Changes to a minibinder against a PAS domain-containing protein

The target was a PAS domain-containing protein from Euzebyales, possibly a single domain of it.

Target sequence: MRSPRRGVGPRPLSLHERKMMSGASRPDGGGTAVVIVDRRWKVTHVSPRFTELLGWPPELVSGRSLADLAHPDDQGGFQAALHELDLLGFASLDCRVCHHTGGWWRLAGTMTGHQQLMTLLCEVQPQD

Starting minibinder: NSFYSANLSEGEKLELEGIEVKVSMVASLMRLGVSKRDIKENNDVFNDIVDGKASPENEFFQKVLELLKEKDPELYKEVMDFLKKLSQ

Co-folded model of the target and the binder:
């Protein structure tokens, strides 16, 4: 049954609330995830919602390059994001990443860096 | 309590929280139509505050806080909570 869900009212959820409630029922089958990577795109930390959405257990994705999980045609966006990050201190990334069990999922969001780490705040959803 | 490992030190937890706060500010300021130049300046100042090289009383940062207090009060609260932890 596809009833309208109460959850996106006039008062948006805080960052903390979104992290704690990241398993919320989204109509599009997607959600918000946070990923932390180093300058080589190696995953150092993922939010629980990343695992729920993309199926990657943290122990299997830690140390893997996010760029290596991405669709070959989307690799240019990763280099562009690093350039933009160096220039502006933030960037956008919009790519397809491989689900652990196969298939492509869209990962689209905002990233910023500090020292040797970059954080992505992204929407993740199945690709049609 | 932010990611998937209970083995993080308290310093590592605080560092990760600061990173999430910063990216949240970027997303909010973009949504509010703030220029890329001003978002970059906010990022640079916030990095210096986290590193202990600047004060949260920085004039530019205070203007960003005033904007968030008006337009994104939940994020404003999260930023202020983080700054309080940072000062401890």
């Amino acid at each position: 049954m596809r009833s309208p869900r109460r959850g996106v009212g006039p008062r948006p959820l805080s960052l903390h609330e979104r992290k704690m409630m990241s398993g919320a029922s989204r109509p599009d089958g997607g959600g918000t995830a946070v990923v932390i990577v180093d300058r080589r795109w190696k995953v150092t930390h993922v939010s629980p919602r990343f695992t729920e959405l993309l199926g990657w257990p943290p122990e299997l994705v830690s140390g893997r390059s996010l760029a290596d999980l991405a669709h070959p045609d989307d690799q240019g966006g990763f280099q562009a994001a690093l350039h933009e990050l160096d220039l502006l201190g933030f960037a956008s990334l919009d790519c397809r990443v491989c689900h652990h069990t196969g298939g492509w999922w869209r990962l689209a969001g905002t990233m910023t860096g500090h020292q040797q780490l970059m954080t992505l705040l992204c929407e993740v959803q199945p690709q049609d | 309590n932010s990611f998937y490992s209970a083995n993080l030190s308290e310093g590592e937890k605080l560092e990760l929280e600061g990173i999430e706060v910063k990216v949240s500010m970027v997303a909010s300021l973009m949504r509010l139509g703030v220029s890329k130049r001003d978002i970059k300046e906010n990022n640079d100042v916030f990095n210096d505050i986290v590193d202990g090289k600047a004060s949260p009383e920085n004039e530019f940062f205070q203007k960003v806080l005033e904007l968030l207090k008006e337009k994104d009060p939940e994020l404003y609260k999260e930023v202020m909570d983080f700054l309080k932890k940072l000062s401890q």

All structures and binding effects described here are model predictions, and none was measured in an experiment.

Round 1 changed the binder's Y to I at position 4 and K to W at position 36. Predicted affinity was far lower, and the starting design remained the baseline. Loop residue Y4 had packed against target V46 and P58, while K36, in helix 2, had formed a salt bridge with target E84 and leaned on F90. Tryptophan cannot supply that charge, but the variant could not be placed reliably on the target, so the cause stayed open.

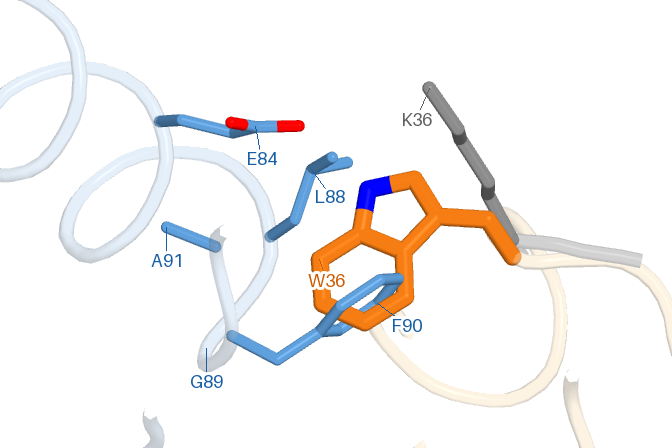
K to W at position 36 near target E84, L88 and F90, overlaid on the earlier pose, with the old side chain gray, the new one orange and target residues blue. Throughout, dashed lines are the polar contacts of just the one model drawn; the text follows the consensus of the predictions, so the two can differ.

Round 2 changed E to Q at position 78, in helix 4. Predicted affinity was about the same, and the change was not kept. E78 had hydrogen-bonded to the backbone of target L15 and H16, whereas glutamine only grazed target L15 and K19. Those bonds apparently contributed little.

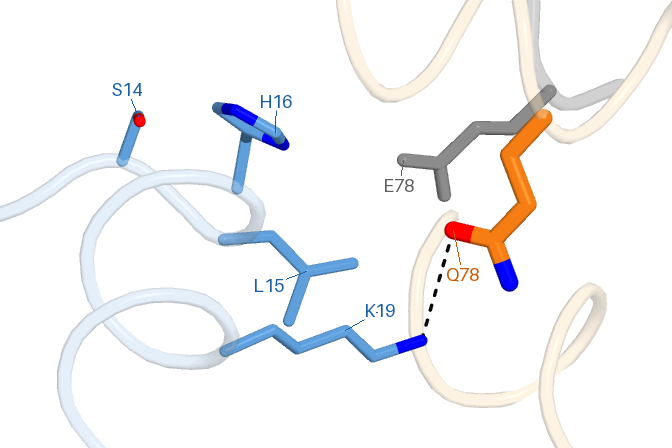
E to Q at position 78, with target S14, L15, H16 and K19.

In round 3, L to V at position 8 left the modelled interaction essentially unchanged, and the baseline stood. This loop leucine had only brushed target H45, so there was probably little to lose when the shorter valine made no lasting contact.

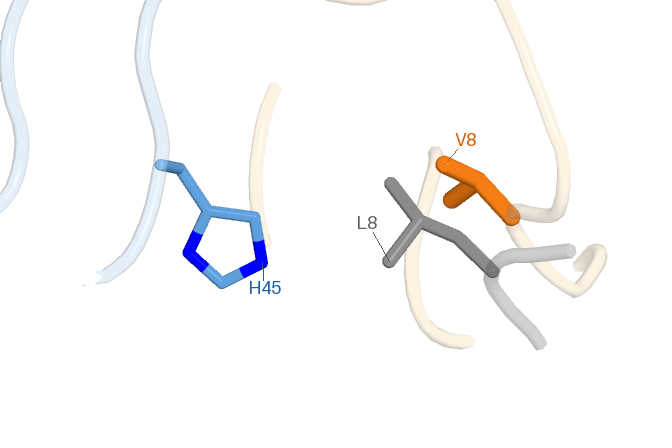
L to V at position 8, with target H45.

Round 4 paired K to L at position 22 with E to R at position 78. The variant performed on a par with the baseline in silico and was set aside. In helix 1, L22 retained the lysine's packing on target T112 but lost its hydrogen bond to the G113 backbone, and R78 had no stable partner. The lost polar contacts seemed dispensable in this combination.

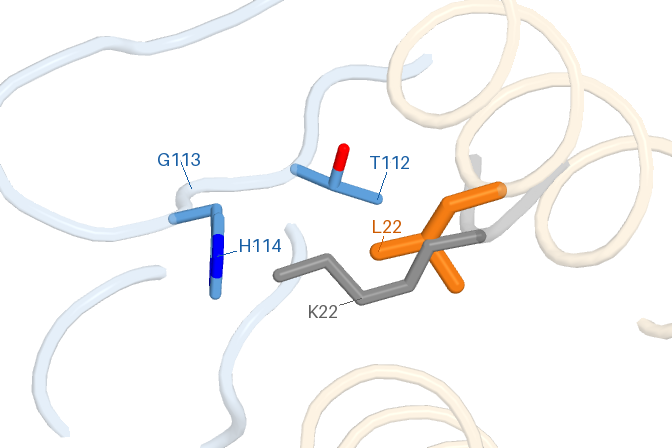
K to L at position 22, with target T112, G113 and H114.

Round 5 changed I to G at position 39, in helix 2. The modelled interaction got much weaker, and isoleucine was retained. I39 had packed against target F90, and no dependable binding position emerged without it. Glycine offers the ring no side chain and tends to destabilize helices, either of which could explain the loss.

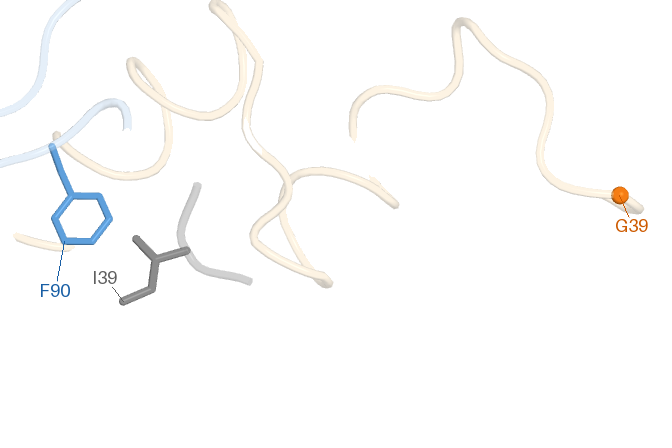
I to G at position 39 beside target F90, overlaid on the earlier pose.

In round 6, M to Q at position 30, in helix 1, gave a far higher predicted affinity, and the variant became the baseline. Both side chains packed on target F90. Nearby, binder V26 moved from target T110 to T112 and binder A27 took up T110, while binder V50 gained target H114. A neutral amide may suit a spot bordered by both an aromatic ring and target S92 and T110, though the contacts did not clearly account for so large a gain.

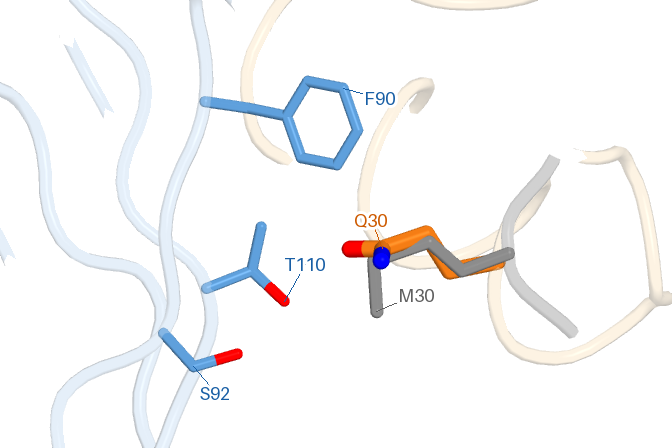
M to Q at position 30, with target F90, S92 and T110.

Round 7 combined V to I at position 26 with Q to E at position 30. It underperformed in silico and was dropped. I26 added target T110 to the valine's contacts with F90 and T112, and E30 traded packing on F90 for a hydrogen bond to T110. The binder shifted, loosening its F3 and Y4 from the target. Either the extra bulk or the new charge could have been responsible.

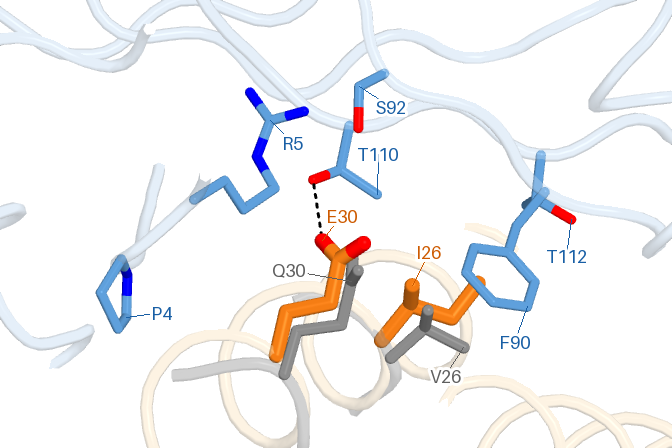
V to I at position 26 and Q to E at position 30 near target F90, S92, T110 and T112, with the old binder overlaid on the new pose.

Round 8 changed V to A at position 23, in helix 1. Predicted affinity was much lower, so valine stayed. V23 had nestled among target T110, M111, T112, T119 and L121, whereas alanine reached only T112. Binder K22, A27 and V50 also lost packing, so the drop may have reflected a wider rearrangement in this particular design.

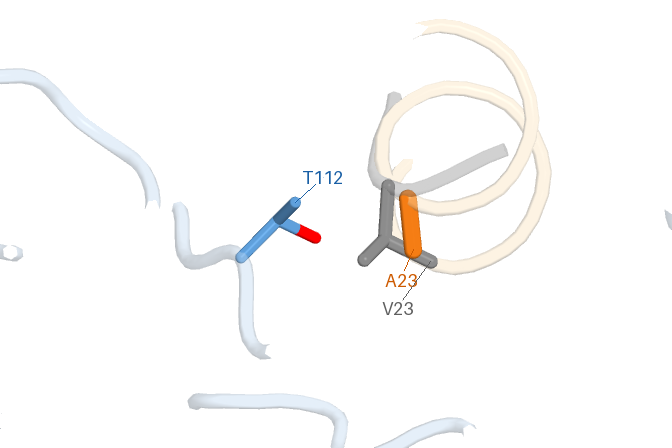
V to A at position 23 near target T112, with the old binder overlaid on the new pose.

Round 9 introduced L to R at position 16 and K to H at position 40. The pair was expected to reduce affinity sharply and was not adopted. In helix 1, R16 packed on target I36 in place of the leucine's H45. In helix 2, H40 kept the lysine's packing on target L88 and added a hydrogen bond to its backbone. The binder moved, however, and its F3 lost target V34, I36 and H45, which plausibly outweighed the new bond.

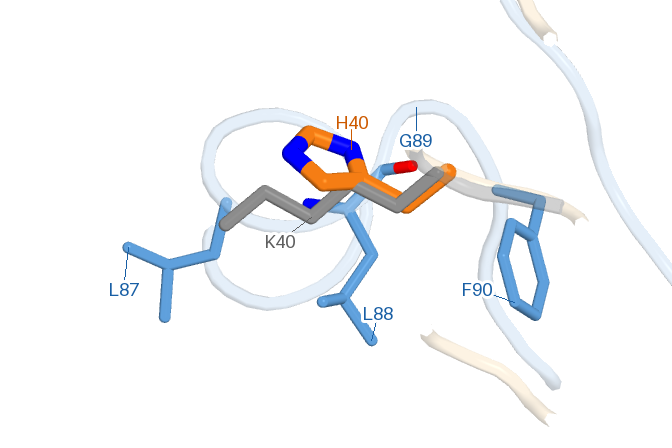
K to H at position 40, with target L87, L88, G89 and F90.

With N to R at position 47 in round 10, the modelled interaction got far weaker, and the baseline held. N47, in helix 2, had both packed on and hydrogen-bonded to target H114. Arginine found no steady partner, and the binder slid so that its E15 met H114 and its F3 left target H45 and V46. The long, charged side chain probably fitted poorly where the compact amide had been.

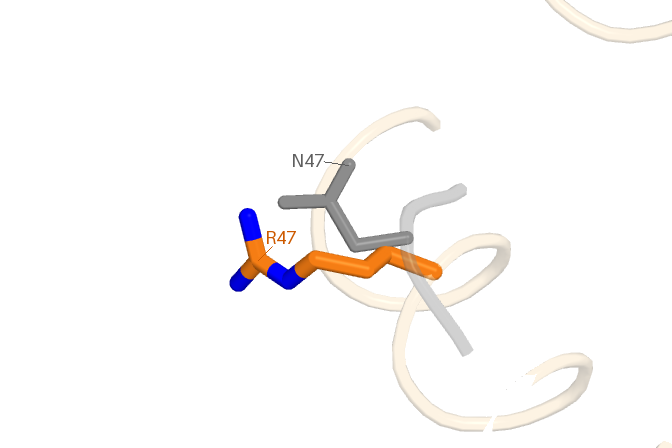
N to R at position 47, with the old binder overlaid on the new pose and no target residue near enough to draw.

Round 11 changed F to Y at position 3 and V to N at position 50. It underperformed badly in silico, and neither change was kept. Loop residue F3 had covered target V34, I36, H45 and V46, but in the shifted complex tyrosine touched only T44. In helix 2, N50 lost the valine's contact with target H114. Both changes put polar groups where nonpolar ones had packed, a likely cost that could not be assigned to either alone.

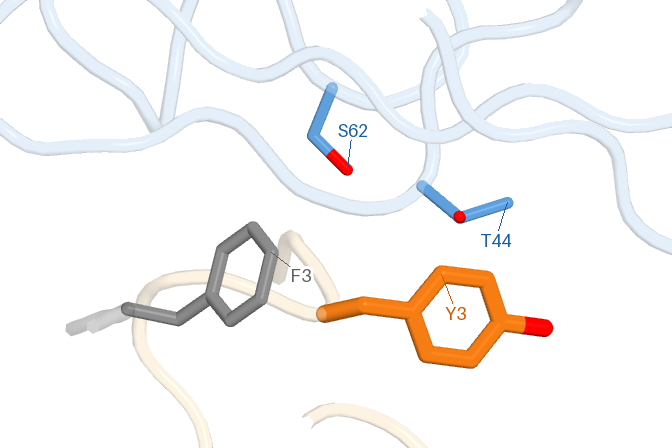
F to Y at position 3 near target T44 and S62, with the old binder overlaid on the new pose.

In round 12, K to V at position 22 with I to Y at position 39 gave a much lower predicted affinity, and the variant was discarded. V22 lost the lysine's hold on target T112 and G113. Y39 spread beyond target F90 onto L88 and G89, while the binder shifted and its V23 left target T110 and M111. The larger ring may have pushed helix 1 out of place, although the valine could also have contributed.

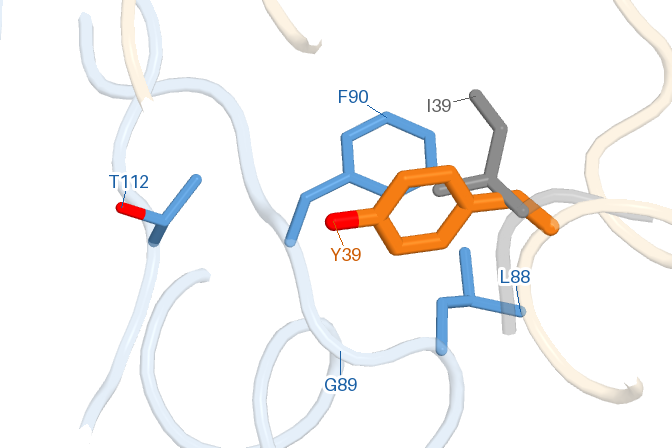
I to Y at position 39 near target L88, G89, F90 and T112, with the old binder overlaid on the new pose.

Round 13 changed D to K at position 51, in helix 2. This was expected to reduce affinity greatly, so aspartate remained. D51 had hydrogen-bonded to target H114, whereas lysine merely lay against it, and binder V50 lost H114 too. Together with round 10, this suggested that the histidine prefers short hydrogen-bond acceptors to long, positive side chains.

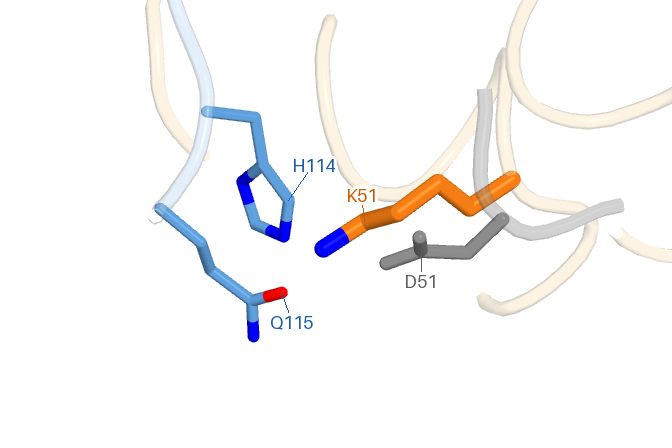
D to K at position 51, with target H114 and Q115.

Round 14 brought Y to M at position 4 and K to W at position 40. The modelled interaction got much weaker, and the baseline was unchanged. Y4 had rested on target V46, P48 and P58, but methionine made no persistent contact. W40 kept target L88 and hydrogen-bonded to the L87 backbone. Aromatic rings stack well on prolines, making the lost tyrosine a plausible but unproven cause.

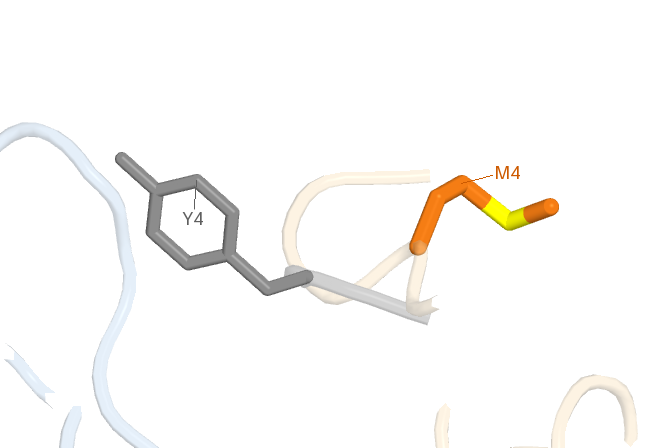
Y to M at position 4, with the old binder overlaid on the new pose and no target residue within drawing range.

Round 15 changed N to S at position 1 and I to L at position 19. The variant outperformed the baseline in silico and replaced it. Neither residue at position 1 held a contact. In helix 1, I19 had packed on target T119, whereas L19 packed on H114, and binder Y4 also gained target S47. Leucine's different branching may have helped enclose the histidine, but the two changes were not tested separately.

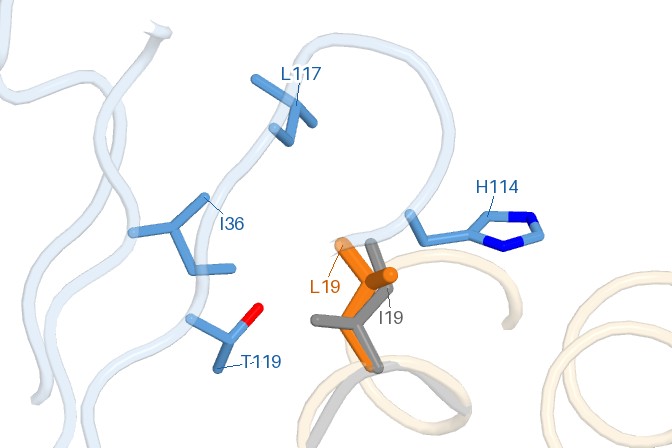
I to L at position 19, with target I36, H114, L117 and T119.

In round 16, N to Q at position 43, in helix 2, left predicted affinity about level and was not carried forward. Asparagine had only skimmed target G89, and the longer glutamine packed against it. A glycine offers little surface, which may be why the closer contact brought no benefit.

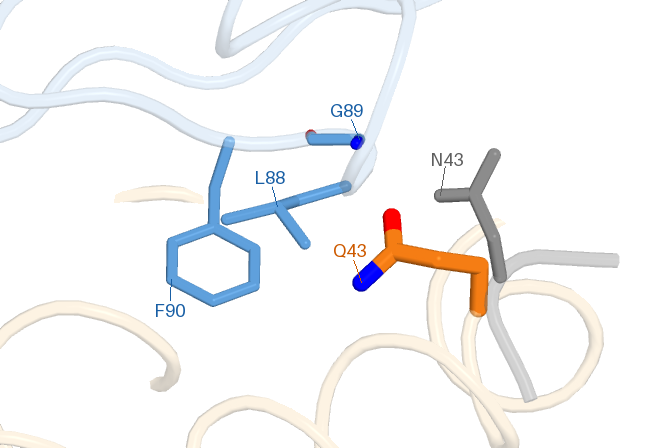
N to Q at position 43, with target L88, G89 and F90.

Round 17 paired L to E at position 19 with N to S at position 47. Predicted affinity was lower, and both changes were dropped. E19 still packed on target H114 and also reached T119, but S47 lost the asparagine's hydrogen bond and scarcely reached H114. The salt bridge from binder K36 to target E84 also disappeared. Serine may have been too short, or glutamate too polar for its surroundings.

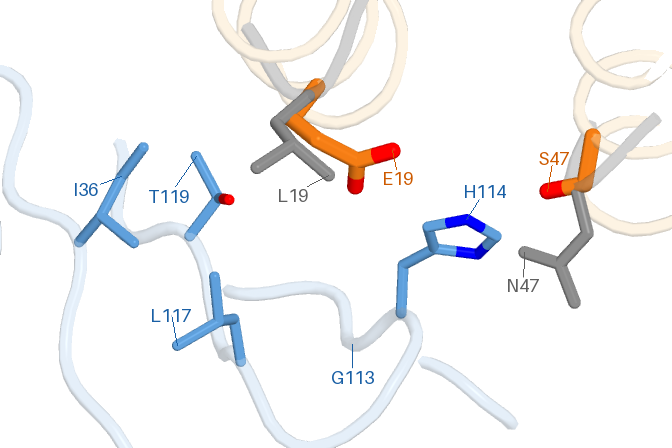
L to E at position 19 and N to S at position 47, with target I36, G113, H114, L117 and T119.

Round 18 changed S to N at position 2. The modelled interaction was much the same, and serine stayed. Both loop residues made only glancing contact around target S47 and P48, consistent with a peripheral role.

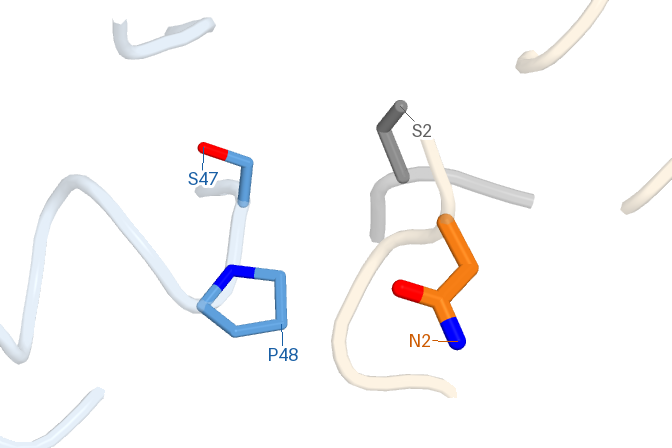
S to N at position 2, with target S47 and P48.

Round 19 repeated V to A at position 23, now on the baseline carrying S1 and L19. It roughly matched that baseline in silico and was not kept. Alanine retained only target T119 from the valine's broad patch. The contacts did not explain why this was tolerated after the large loss in round 8, so the valine's importance appeared to depend on the rest of the binder.

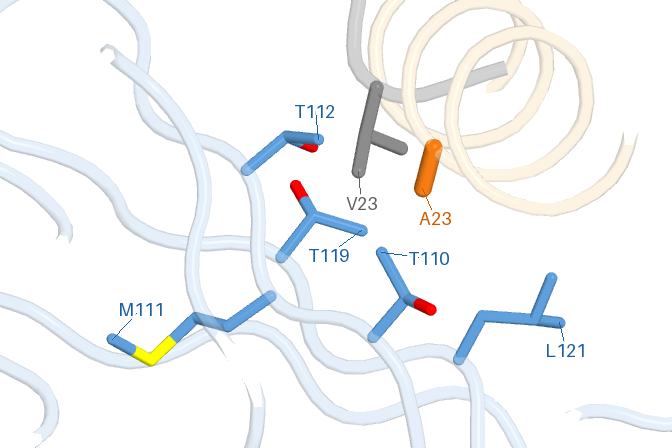
V to A at position 23, with target T110, M111, T112, T119 and L121.

The best design overall came from round 15 and carried N to S at position 1, I to L at position 19 and M to Q at position 30. Its predicted affinity was far higher than the starting design's, and its interface was modelled with confidence.

Final minibinder: SSFYSANLSEGEKLELEGLEVKVSMVASLQRLGVSKRDIKENNDVFNDIVDGKASPENEFFQKVLELLKEKDPELYKEVMDFLKKLSQ

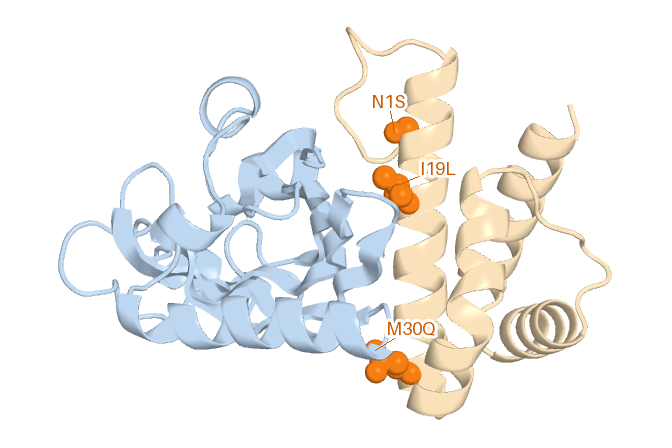
The whole final complex, with the target pale blue, the binder pale orange and side chains that differ from the start as orange spheres.

Around target F90, the predictions favored neutral glutamine at binder position 30 and a medium-sized hydrophobic residue at 39, alongside V26 and the salt bridge from binder K36 to target E84. At target H114, they favored short hydrogen-bonding side chains, binder N47 and D51, flanked by nonpolar L19 and V50. They also favored keeping binder F3 on the target's V34, I36, H45 and V46, and binder Y4 against target P48 and P58, although these aromatics were only replaced in paired changes. Binder V23 covered the target strands around T112 and T119, but was not always needed. Positions 2, 8, 43 and 78 tolerated the substitutions tried.

The predictions argued against glycine at position 39 and long, positive side chains at 47 or 51. They also disfavored combinations that gained a local contact while shifting the binder off its existing ones.